The binder covered a helical patch on a bacterial ferritin-like domain-containing protein. On this surface a proline, an alanine and leucines offered nonpolar contact among charged lysines and glutamates. Lysine can serve a partner in different ways, since its tip pairs with acids while its long hydrocarbon stem can lie against nonpolar side chains.

Target sequence: MAKMKNLEDFLMDELKDIYSSEKQITKALPKMAKAATSPELKETFLNHLKETENQITRLEKISKLAGGRSLSGKKCVATEGLLEEGKELMEEDATPEVMDVALICAAQKVEHYEIATYGCAATYARLLGYTEVEELLNETLEEEKNADITLSTIADELNPEAMNGESDSDDSSISGKKSSSKRTASKGSSKGKKSSAKSRK

Starting minibinder, 72 residues: DESEEEREERLAALAEKLAKERGLDEEVIRYFKVVVIANKDYDDEKGKFSEETLELFRELLKSMGYDPSIIR

A model of the two together, with the target as the first chain:
Amino acid sequence: MAKMKNLEDFLMDELKDIYSSEKQITKALPKMAKAATSPELKETFLNHLKETENQITRLEKISKLAGGRSLSGKKCVATEGLLEEGKELMEEDATPEVMDVALICAAQKVEHYEIATYGCAATYARLLGYTEVEELLNETLEEEKNADITLSTIADELNPEAMNGESDSDDSSISGKKSSSKRTASKGSSKGKKSSAKSRK
Amino acid sequence: DESEEEREERLAALAEKLAKERGLDEEVIRYFKVVVIANKDYDDEKGKFSEETLELFRELLKSMGYDPSIIR
Repeated sequence: MAKMKNLEDFLMDELKDIYSSEKQITKALPKMAKAATSPELKETFLNHLKETENQITRLEKISKLAGGRSLSGKKCVATEGLLEEGKELMEEDATPEVMDVALICAAQKVEHYEIATYGCAATYARLLGYTEVEELLNETLEEEKNADITLSTIADELNPEAMNGESDSDDSSISGKKSSSKRTASKGSSKGKKSSAKSRK
Repeated sequence: DESEEEREERLAALAEKLAKERGLDEEVIRYFKVVVIANKDYDDEKGKFSEETLELFRELLKSMGYDPSIIR
């Protein structure tokens, strides 16, 4: 890596990192959409794929405005790690409801990383007097904040479904679904037992 | 034999062909390509994408305001 002598060099290095991050995210989003069960969550991931593709194009415009430096040549290690955690979750044996919870959690971790990174980059652009670059970075920052809010809204609807309702008894009485139907991720399929004295053996 | 890049180019071309045969525009084609490059769920023996990938195509069309049954 070349020596970073000033704030402008650091901004350009961060833009390479962000570009790598966005490229990695576009590859992950279709896999997350495939793994999701809720139609609203699938649609959210596919809508964000479209936003992320536009954000990559916006970064390319930013690069031209900031002197035409290449955005390639760096790999965002933070995004790679976050997406690897998401991949590991997608490989777990989980109910559809728990998988949707895990996907939302993984996605929000990525969103918050991007919120931090774009916020920093926009601040640097402002201090350097790159007004149009700052505006474009803030546009993406707002999109990422909104994506995080959307995920929180969906989480409010979906996360309770992974609890099997509210409690075993309440959920049972409401729709015949009860939290003891998932009694525990620990195992067996002996569902009807209210108490699972194992037994069997 | 086929490199990763060669497979990605071939899958992108297949997705493009599928979309063009149904009159879908360049913006749709772009997103179909992104999906197939990520998932790589094409069954070479049957000459078709997986049902899971086709479902993602339908959801993508719906989100863009198209009739999802265009892909069937």

All structures and outcomes described here were computed with a structural model, so they are plausible predictions that no experiment has checked.

The binder faced the target with its second and third helices. From helix 2, R30 formed a salt bridge with target E53, Y31 lay against target K50 and E53, V34 met target L49, and V35 and A38 rested on target P30. In the connecting loop, D41 paired with target K34. From helix 3, E52 and L56 also touched target K34, while L60, S63 and M64 gathered around target K50. Every mutation was made in the binder, and each mutant was built from and compared with the running best.

## Mutant 1: D41K

The loop mutation D41K lowered predicted affinity relative to the starting design. The aspartate had formed a salt bridge with target K34, and lysine reversed its charge. The mutant could not be placed reliably on the target, but exchanging attraction for repulsion is a likely explanation.

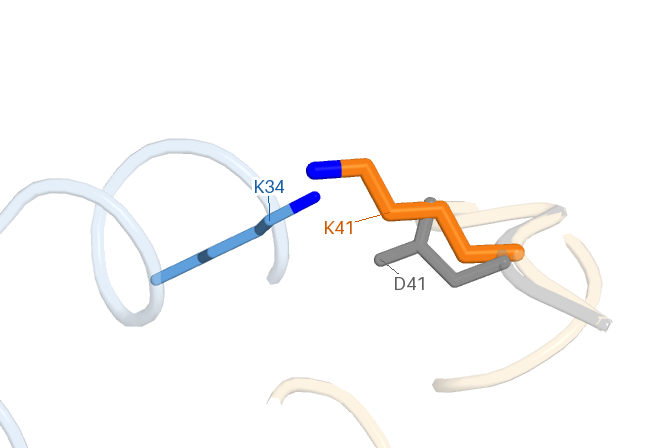
D41K laid onto the earlier design's pose near target K34, with the old side chain gray, the new one orange and the target's residues blue. Here and below, any dashes link polar atoms that lie close in one sampled model; only those that persist from model to model count as bonds in the text.

## Mutant 2: S63D

S63D, in helix 3, scored below the starting design. The serine had been hydrogen bonded to target K50. An acid might seem a natural partner for that lysine, but no dependable binding arrangement emerged to support the pairing. Aspartate may have suited the local geometry less well than the small, neutral serine.

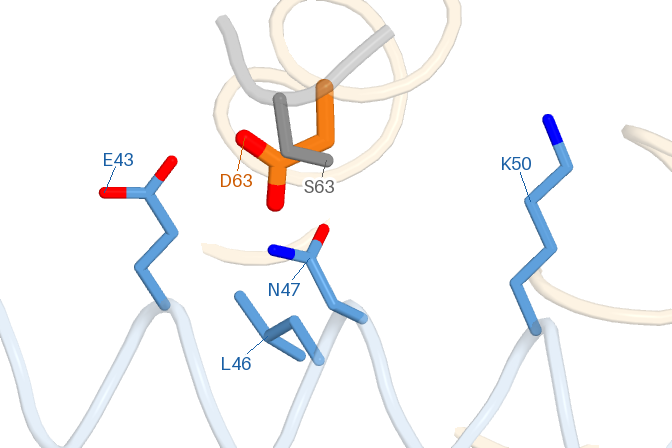
S63D with target E43, L46, N47 and K50.

## Mutant 3: V34H+V35W

Together, V34H+V35W were predicted to weaken binding. These neighboring valines in helix 2 had rested on target L49 and P30, respectively. Their bulkier ring-bearing replacements may have crowded the interface, although the mutant's placement was uncertain and neither mutation could be blamed individually.

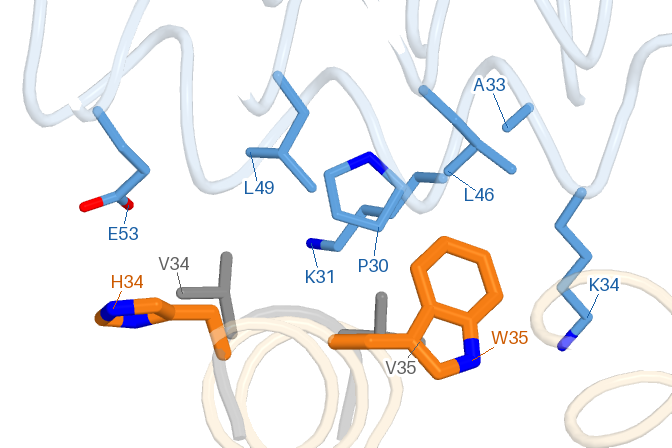
V34H+V35W laid onto the earlier design's pose, near target residues including P30, L46, L49 and E53.

## Mutant 4: L60W

With L60W, predicted affinity fell. The leucine in helix 3 had lain against target K50, and the model gave no trustworthy picture of what tryptophan touched instead. Its large, rigid ring was perhaps hard to accommodate where binder Y31, S63 and M64 already surrounded the same lysine.

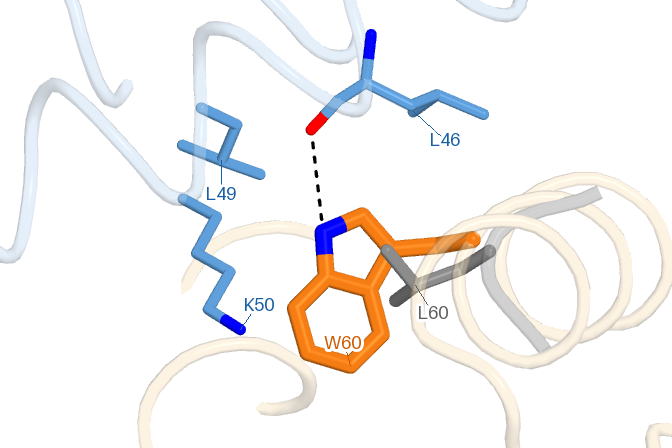
L60W beside target L46, L49 and K50.

## Mutant 5: V34I

V34I raised predicted affinity, and this mutant became the running best. Isoleucine kept the valine's contact with target L49 and extended to target E53. Nearby, binder Y31 also reached target L49, although binder E52 lost contact with target K34. Isoleucine is branched like valine but one carbon larger, so it probably filled spare room beside the target leucine while keeping the contact nonpolar.

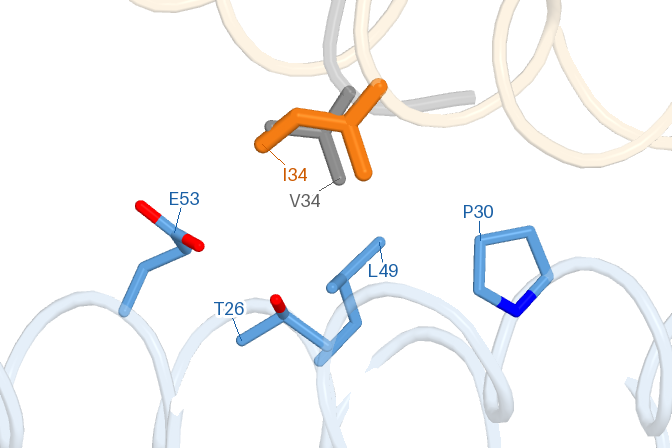
V34I with target T26, P30, L49 and E53.

## Mutant 6: I34Y

At the same position, I34Y scored below the new running best. Tyrosine retained the contacts with target L49 and E53, reached target T26 and formed a hydrogen bond with target E53. Binder E52 also regained target K34. These added contacts did not explain the result, a reminder that touching more of a target need not improve a design.

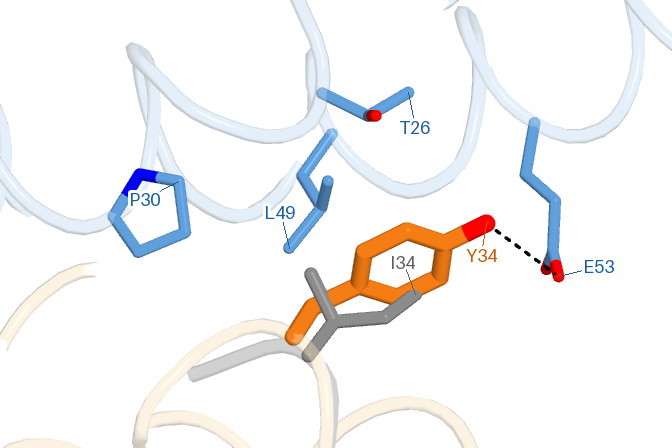
I34Y with target T26, P30, L49 and E53.

## Mutant 7: L56M

L56M, in helix 3, was predicted to weaken binding. Leucine had touched target A33 and K34, whereas methionine lay against target P30 and L46. Binder E52 regained target K34, but binder Y31 lost target L49. Binder N39, in helix 2, also gave up a hydrogen bond to the backbone of target P30 and its contact with target K34. The unbranched, flexible methionine may therefore have disturbed the seating of the adjacent helix.

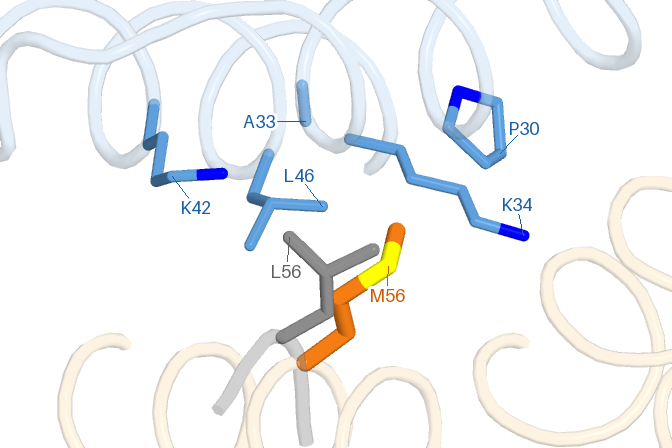
L56M among target P30, A33, K34, K42 and L46.

## Mutant 8: N39H

Predicted affinity fell sharply with N39H. The asparagine had hydrogen bonded to the backbone of target P30 and leaned on target K34; with histidine, the binder had no reliably modelled position. A backbone group in a helix has little freedom to adjust to a new partner, so the ring probably could not reproduce the fit of the small amide.

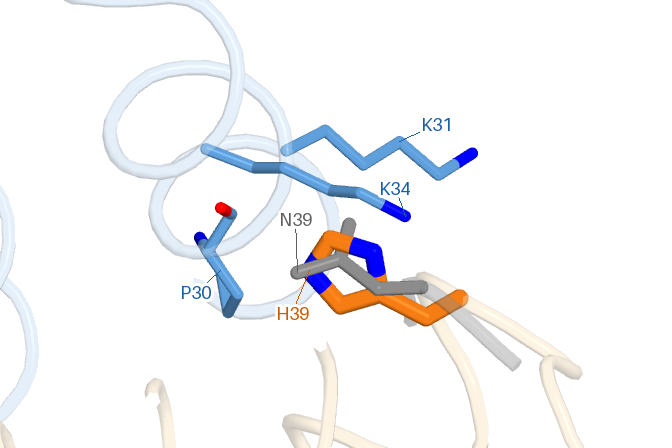
N39H beside target P30, K31 and K34.

## Mutant 9: I34R

The I34R mutant scored below the running best. Arginine formed a salt bridge with target E53, but the isoleucine's contact with target L49 disappeared, as did the bridge from binder R30 to that same glutamate. The new arginine apparently displaced an existing partner, sacrificing nonpolar contact for no net gain in charge pairing.

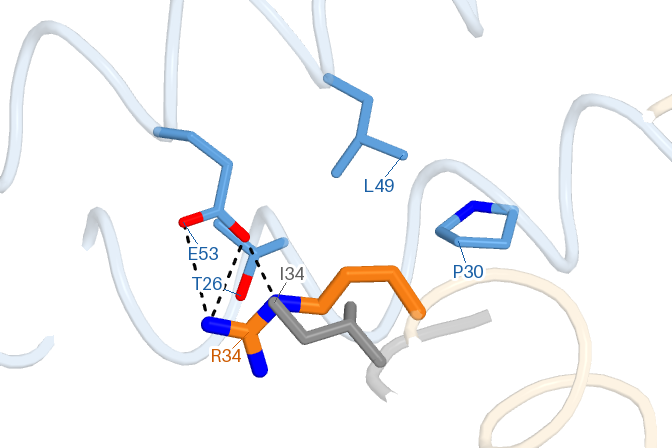
I34R with target T26, P30, L49 and E53.

## Mutant 10: N39Y

N39Y was predicted to weaken binding greatly. It put a large aromatic ring where asparagine had fitted against target K34 and bonded to the backbone of target P30. The complex was too uncertain to assign new contacts, but tyrosine's hydroxyl probably lay too far out to replace that bond.

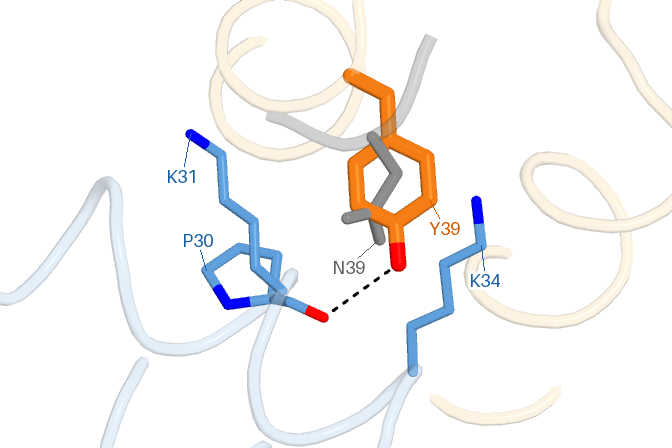
N39Y beside target P30, K31 and K34.

## Mutant 11: V35I

V35I scored above the running best and was carried forward with V34I. Like the valine before it, this helix 2 isoleucine rested on target P30. The gains appeared elsewhere, as binder N39 now also pressed against target P30 and binder E52 returned to target K34. A little extra nonpolar bulk may have settled the binder more closely around the proline.

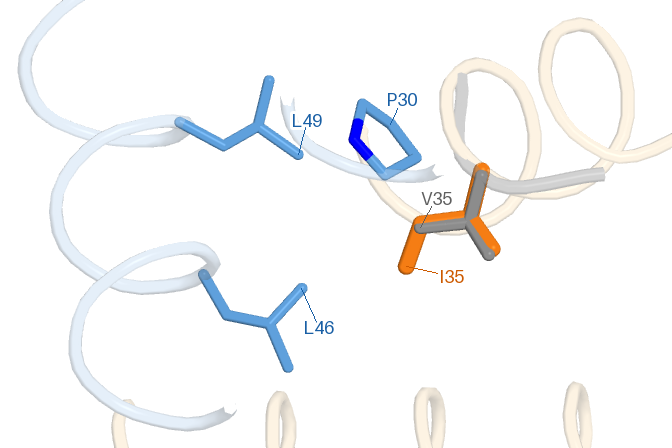
V35I with target P30, L46 and L49.

## Mutant 12: E52D+E59I

With E52D+E59I, predicted affinity rose substantially, and both helix 3 mutations joined the running best. At binder position 52, the shorter acid kept the contact with target K34. Binder E59 had sat close to the like charge of target E43, whereas isoleucine lay against target K42, E43 and L46. Binder L56 gained contact with target L46 as well.

Replacing repulsion with nonpolar contact is a plausible reason for the gain. Because the mutations were only tested together, however, their separate contributions remained unknown.

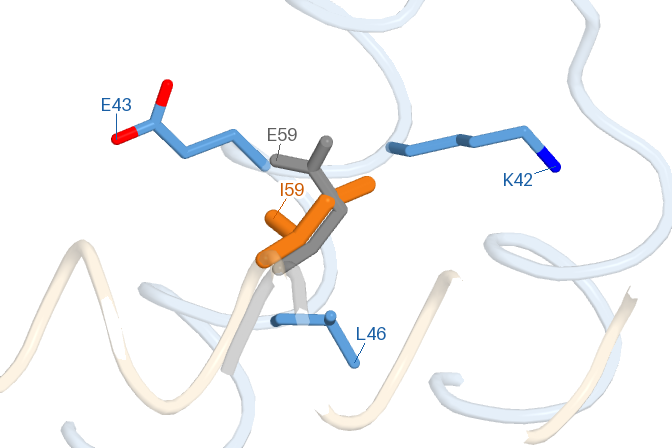
E59I with target K42, E43 and L46.

## Mutant 13: Y31I+L56F

Y31I+L56F scored far below the running best. Isoleucine kept the tyrosine's contacts with target L49 and K50 but lost target E53, while phenylalanine touched target A33, K34 and L46 as leucine had. Binder I34, I35 and S63 gained contacts with target T26, L49 and N47, respectively. However, binder N39 lost its backbone hydrogen bond to target P30, and both it and binder D52 parted from target K34. Those losses may have outweighed the gains, though they could not be traced to either mutation alone.

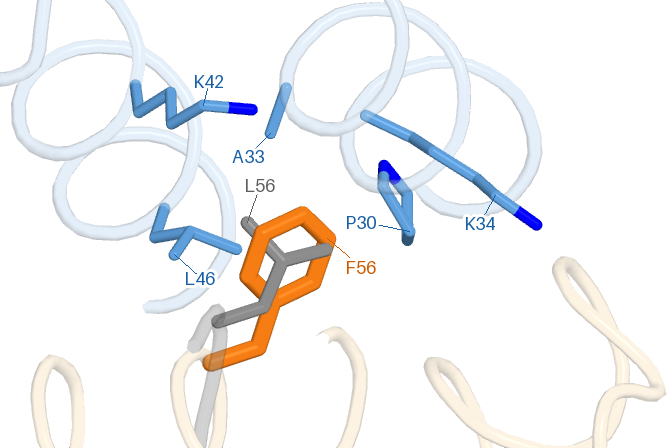
L56F among target P30, A33, K34, K42 and L46.

## Mutant 14: A38W

A38W, in helix 2, lowered predicted affinity. In the running best, alanine touched target P30 and K31; tryptophan touched target K27 and P30. Binder I35 gained target L46 and binder N39 bonded to the backbone of target K31, but binder Y31 lost target L49. The large ring may have shifted the helix, although this mixed exchange of contacts gave no clear explanation.

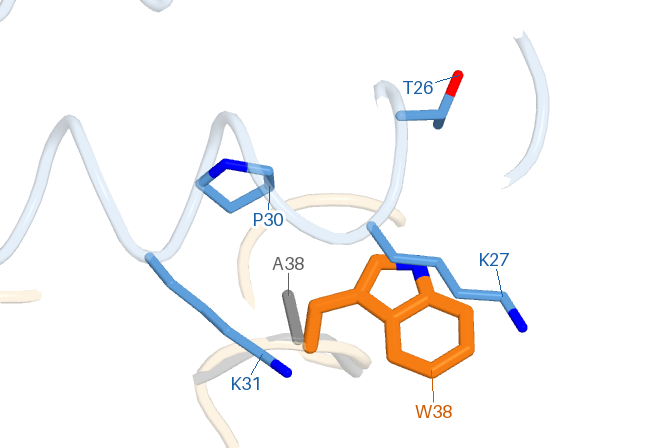
A38W with target T26, K27, P30 and K31.

## Mutant 15: V28A

V28A left predicted affinity essentially unchanged and was not kept. Neither side chain at this helix 2 position made lasting contact with the target, which probably explains the indifference. Binder M64 lost its contact with target K50 without evident cost.

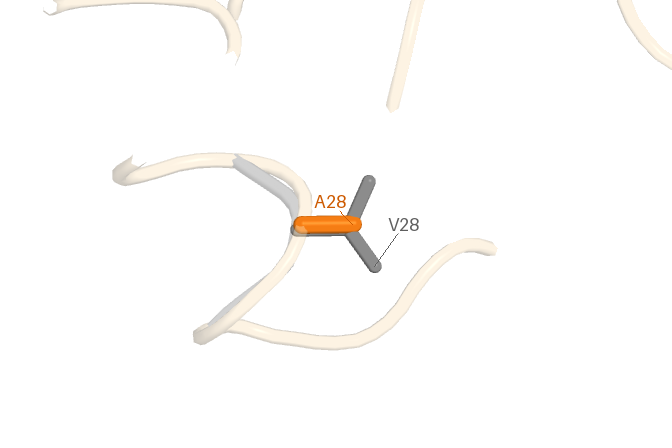
V28A, with no target residue close enough to be drawn.

## Mutant 16: R30I+N39S

A steep fall in predicted affinity followed R30I+N39S. Isoleucine could not replace the arginine's salt bridge with target E53 and found no stable contact of its own. Serine only grazed target K34, lacking the asparagine's hydrogen bond and packing at target P30. Helix 2 thus lost polar attachments at separate sites, and either or both could have caused the fall.

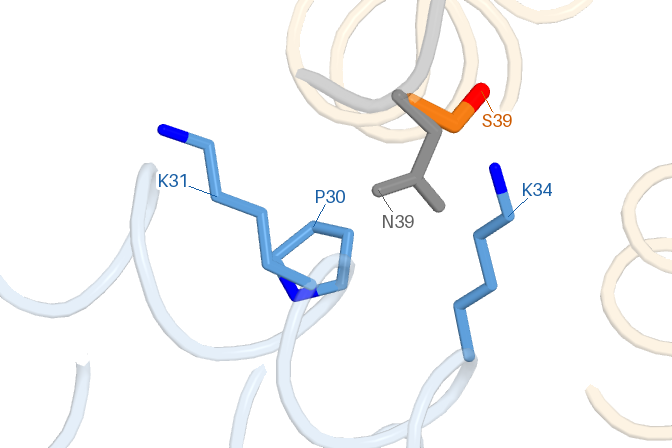
N39S beside target P30, K31 and K34.

## Mutant 17: N39Y

Made in a running best that now included V35I and E52D+E59I, N39Y again scored far below its parent. This time tyrosine could be placed against target K34, but it neither touched target P30 nor bonded to its backbone. The improvements elsewhere had apparently not made the asparagine dispensable.

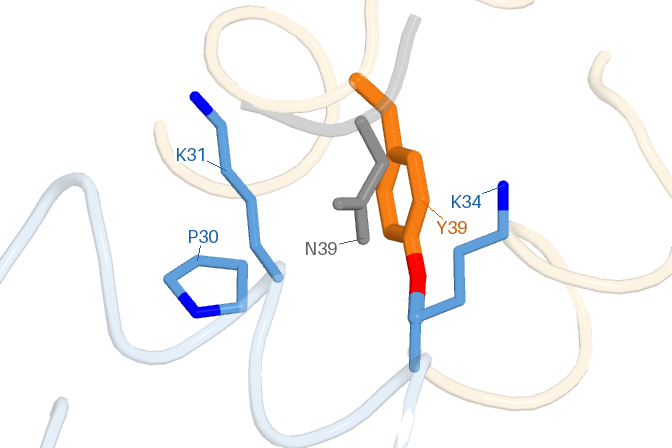
N39Y in the later design, beside target P30, K31 and K34.

## Mutant 18: N39Q

N39Q was predicted to weaken binding markedly. Glutamine preserved the hydrogen bond to the backbone of target P30 and the contact with target K34, but no longer nestled against the proline. Binder Y31 also lost target L49, and binder D41 lost its salt bridge with target K34. The hydrogen bond alone was evidently insufficient: making it with a side chain one carbon longer may have pushed other contacts out of position.

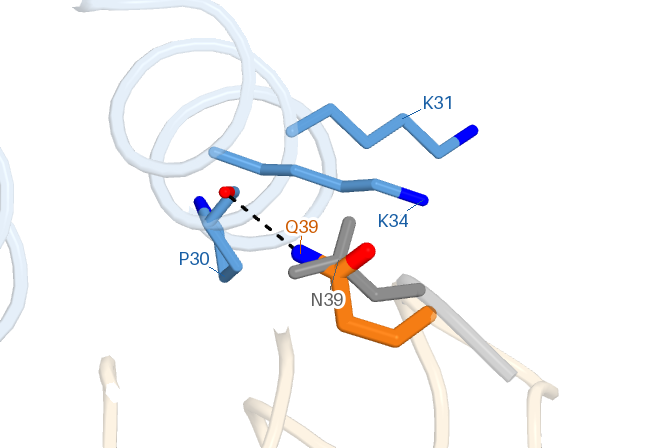
N39Q beside target P30, K31 and K34.

## What the target wants from a binder

The best design overall was mutant 12, which carried V34I+V35I+E52D+E59I. It scored far above the starting design, and its interface was predicted with confidence.

Final sequence: DESEEEREERLAALAEKLAKERGLDEEVIRYFKIIVIANKDYDDEKGKFSEDTLELFRILLKSMGYDPSIIR

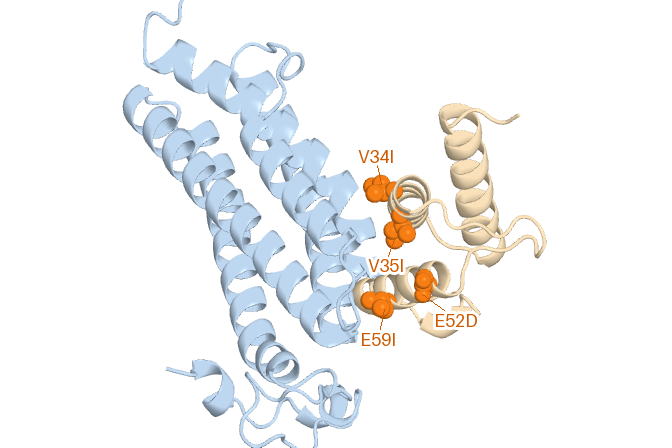
The whole final complex, with the target pale blue, the binder pale orange and the side chains that differ from the start shown as orange spheres.

The predictions favored medium-sized, branched nonpolar side chains against the target's proline and leucines. In the binder, these were isoleucine at position 34 beside target L49, isoleucine at 35 near target P30, and leucine at 56 against target A33, K34 and L46. Isoleucine at binder position 59, tested together with aspartate at 52, was preferred to a glutamate beside target E43. Binder Y31 and L60 covered target K50, and the small binder A38 sat against target P30 and K31.

Among polar residues, the predictions most clearly favored asparagine at binder position 39, bonded to the backbone of target P30; every mutant that replaced it scored far lower. They also favored an acid at binder position 41 facing target K34 and serine at 63 facing target K50. The best design kept the bridge from binder R30 to target E53, though its value was never isolated.

The changes to avoid, by these predictions, were large rings in place of the compact binder residues at 34, 38, 39 and 60, methionine at 56, like charges facing each other, and a second arginine competing for target E53.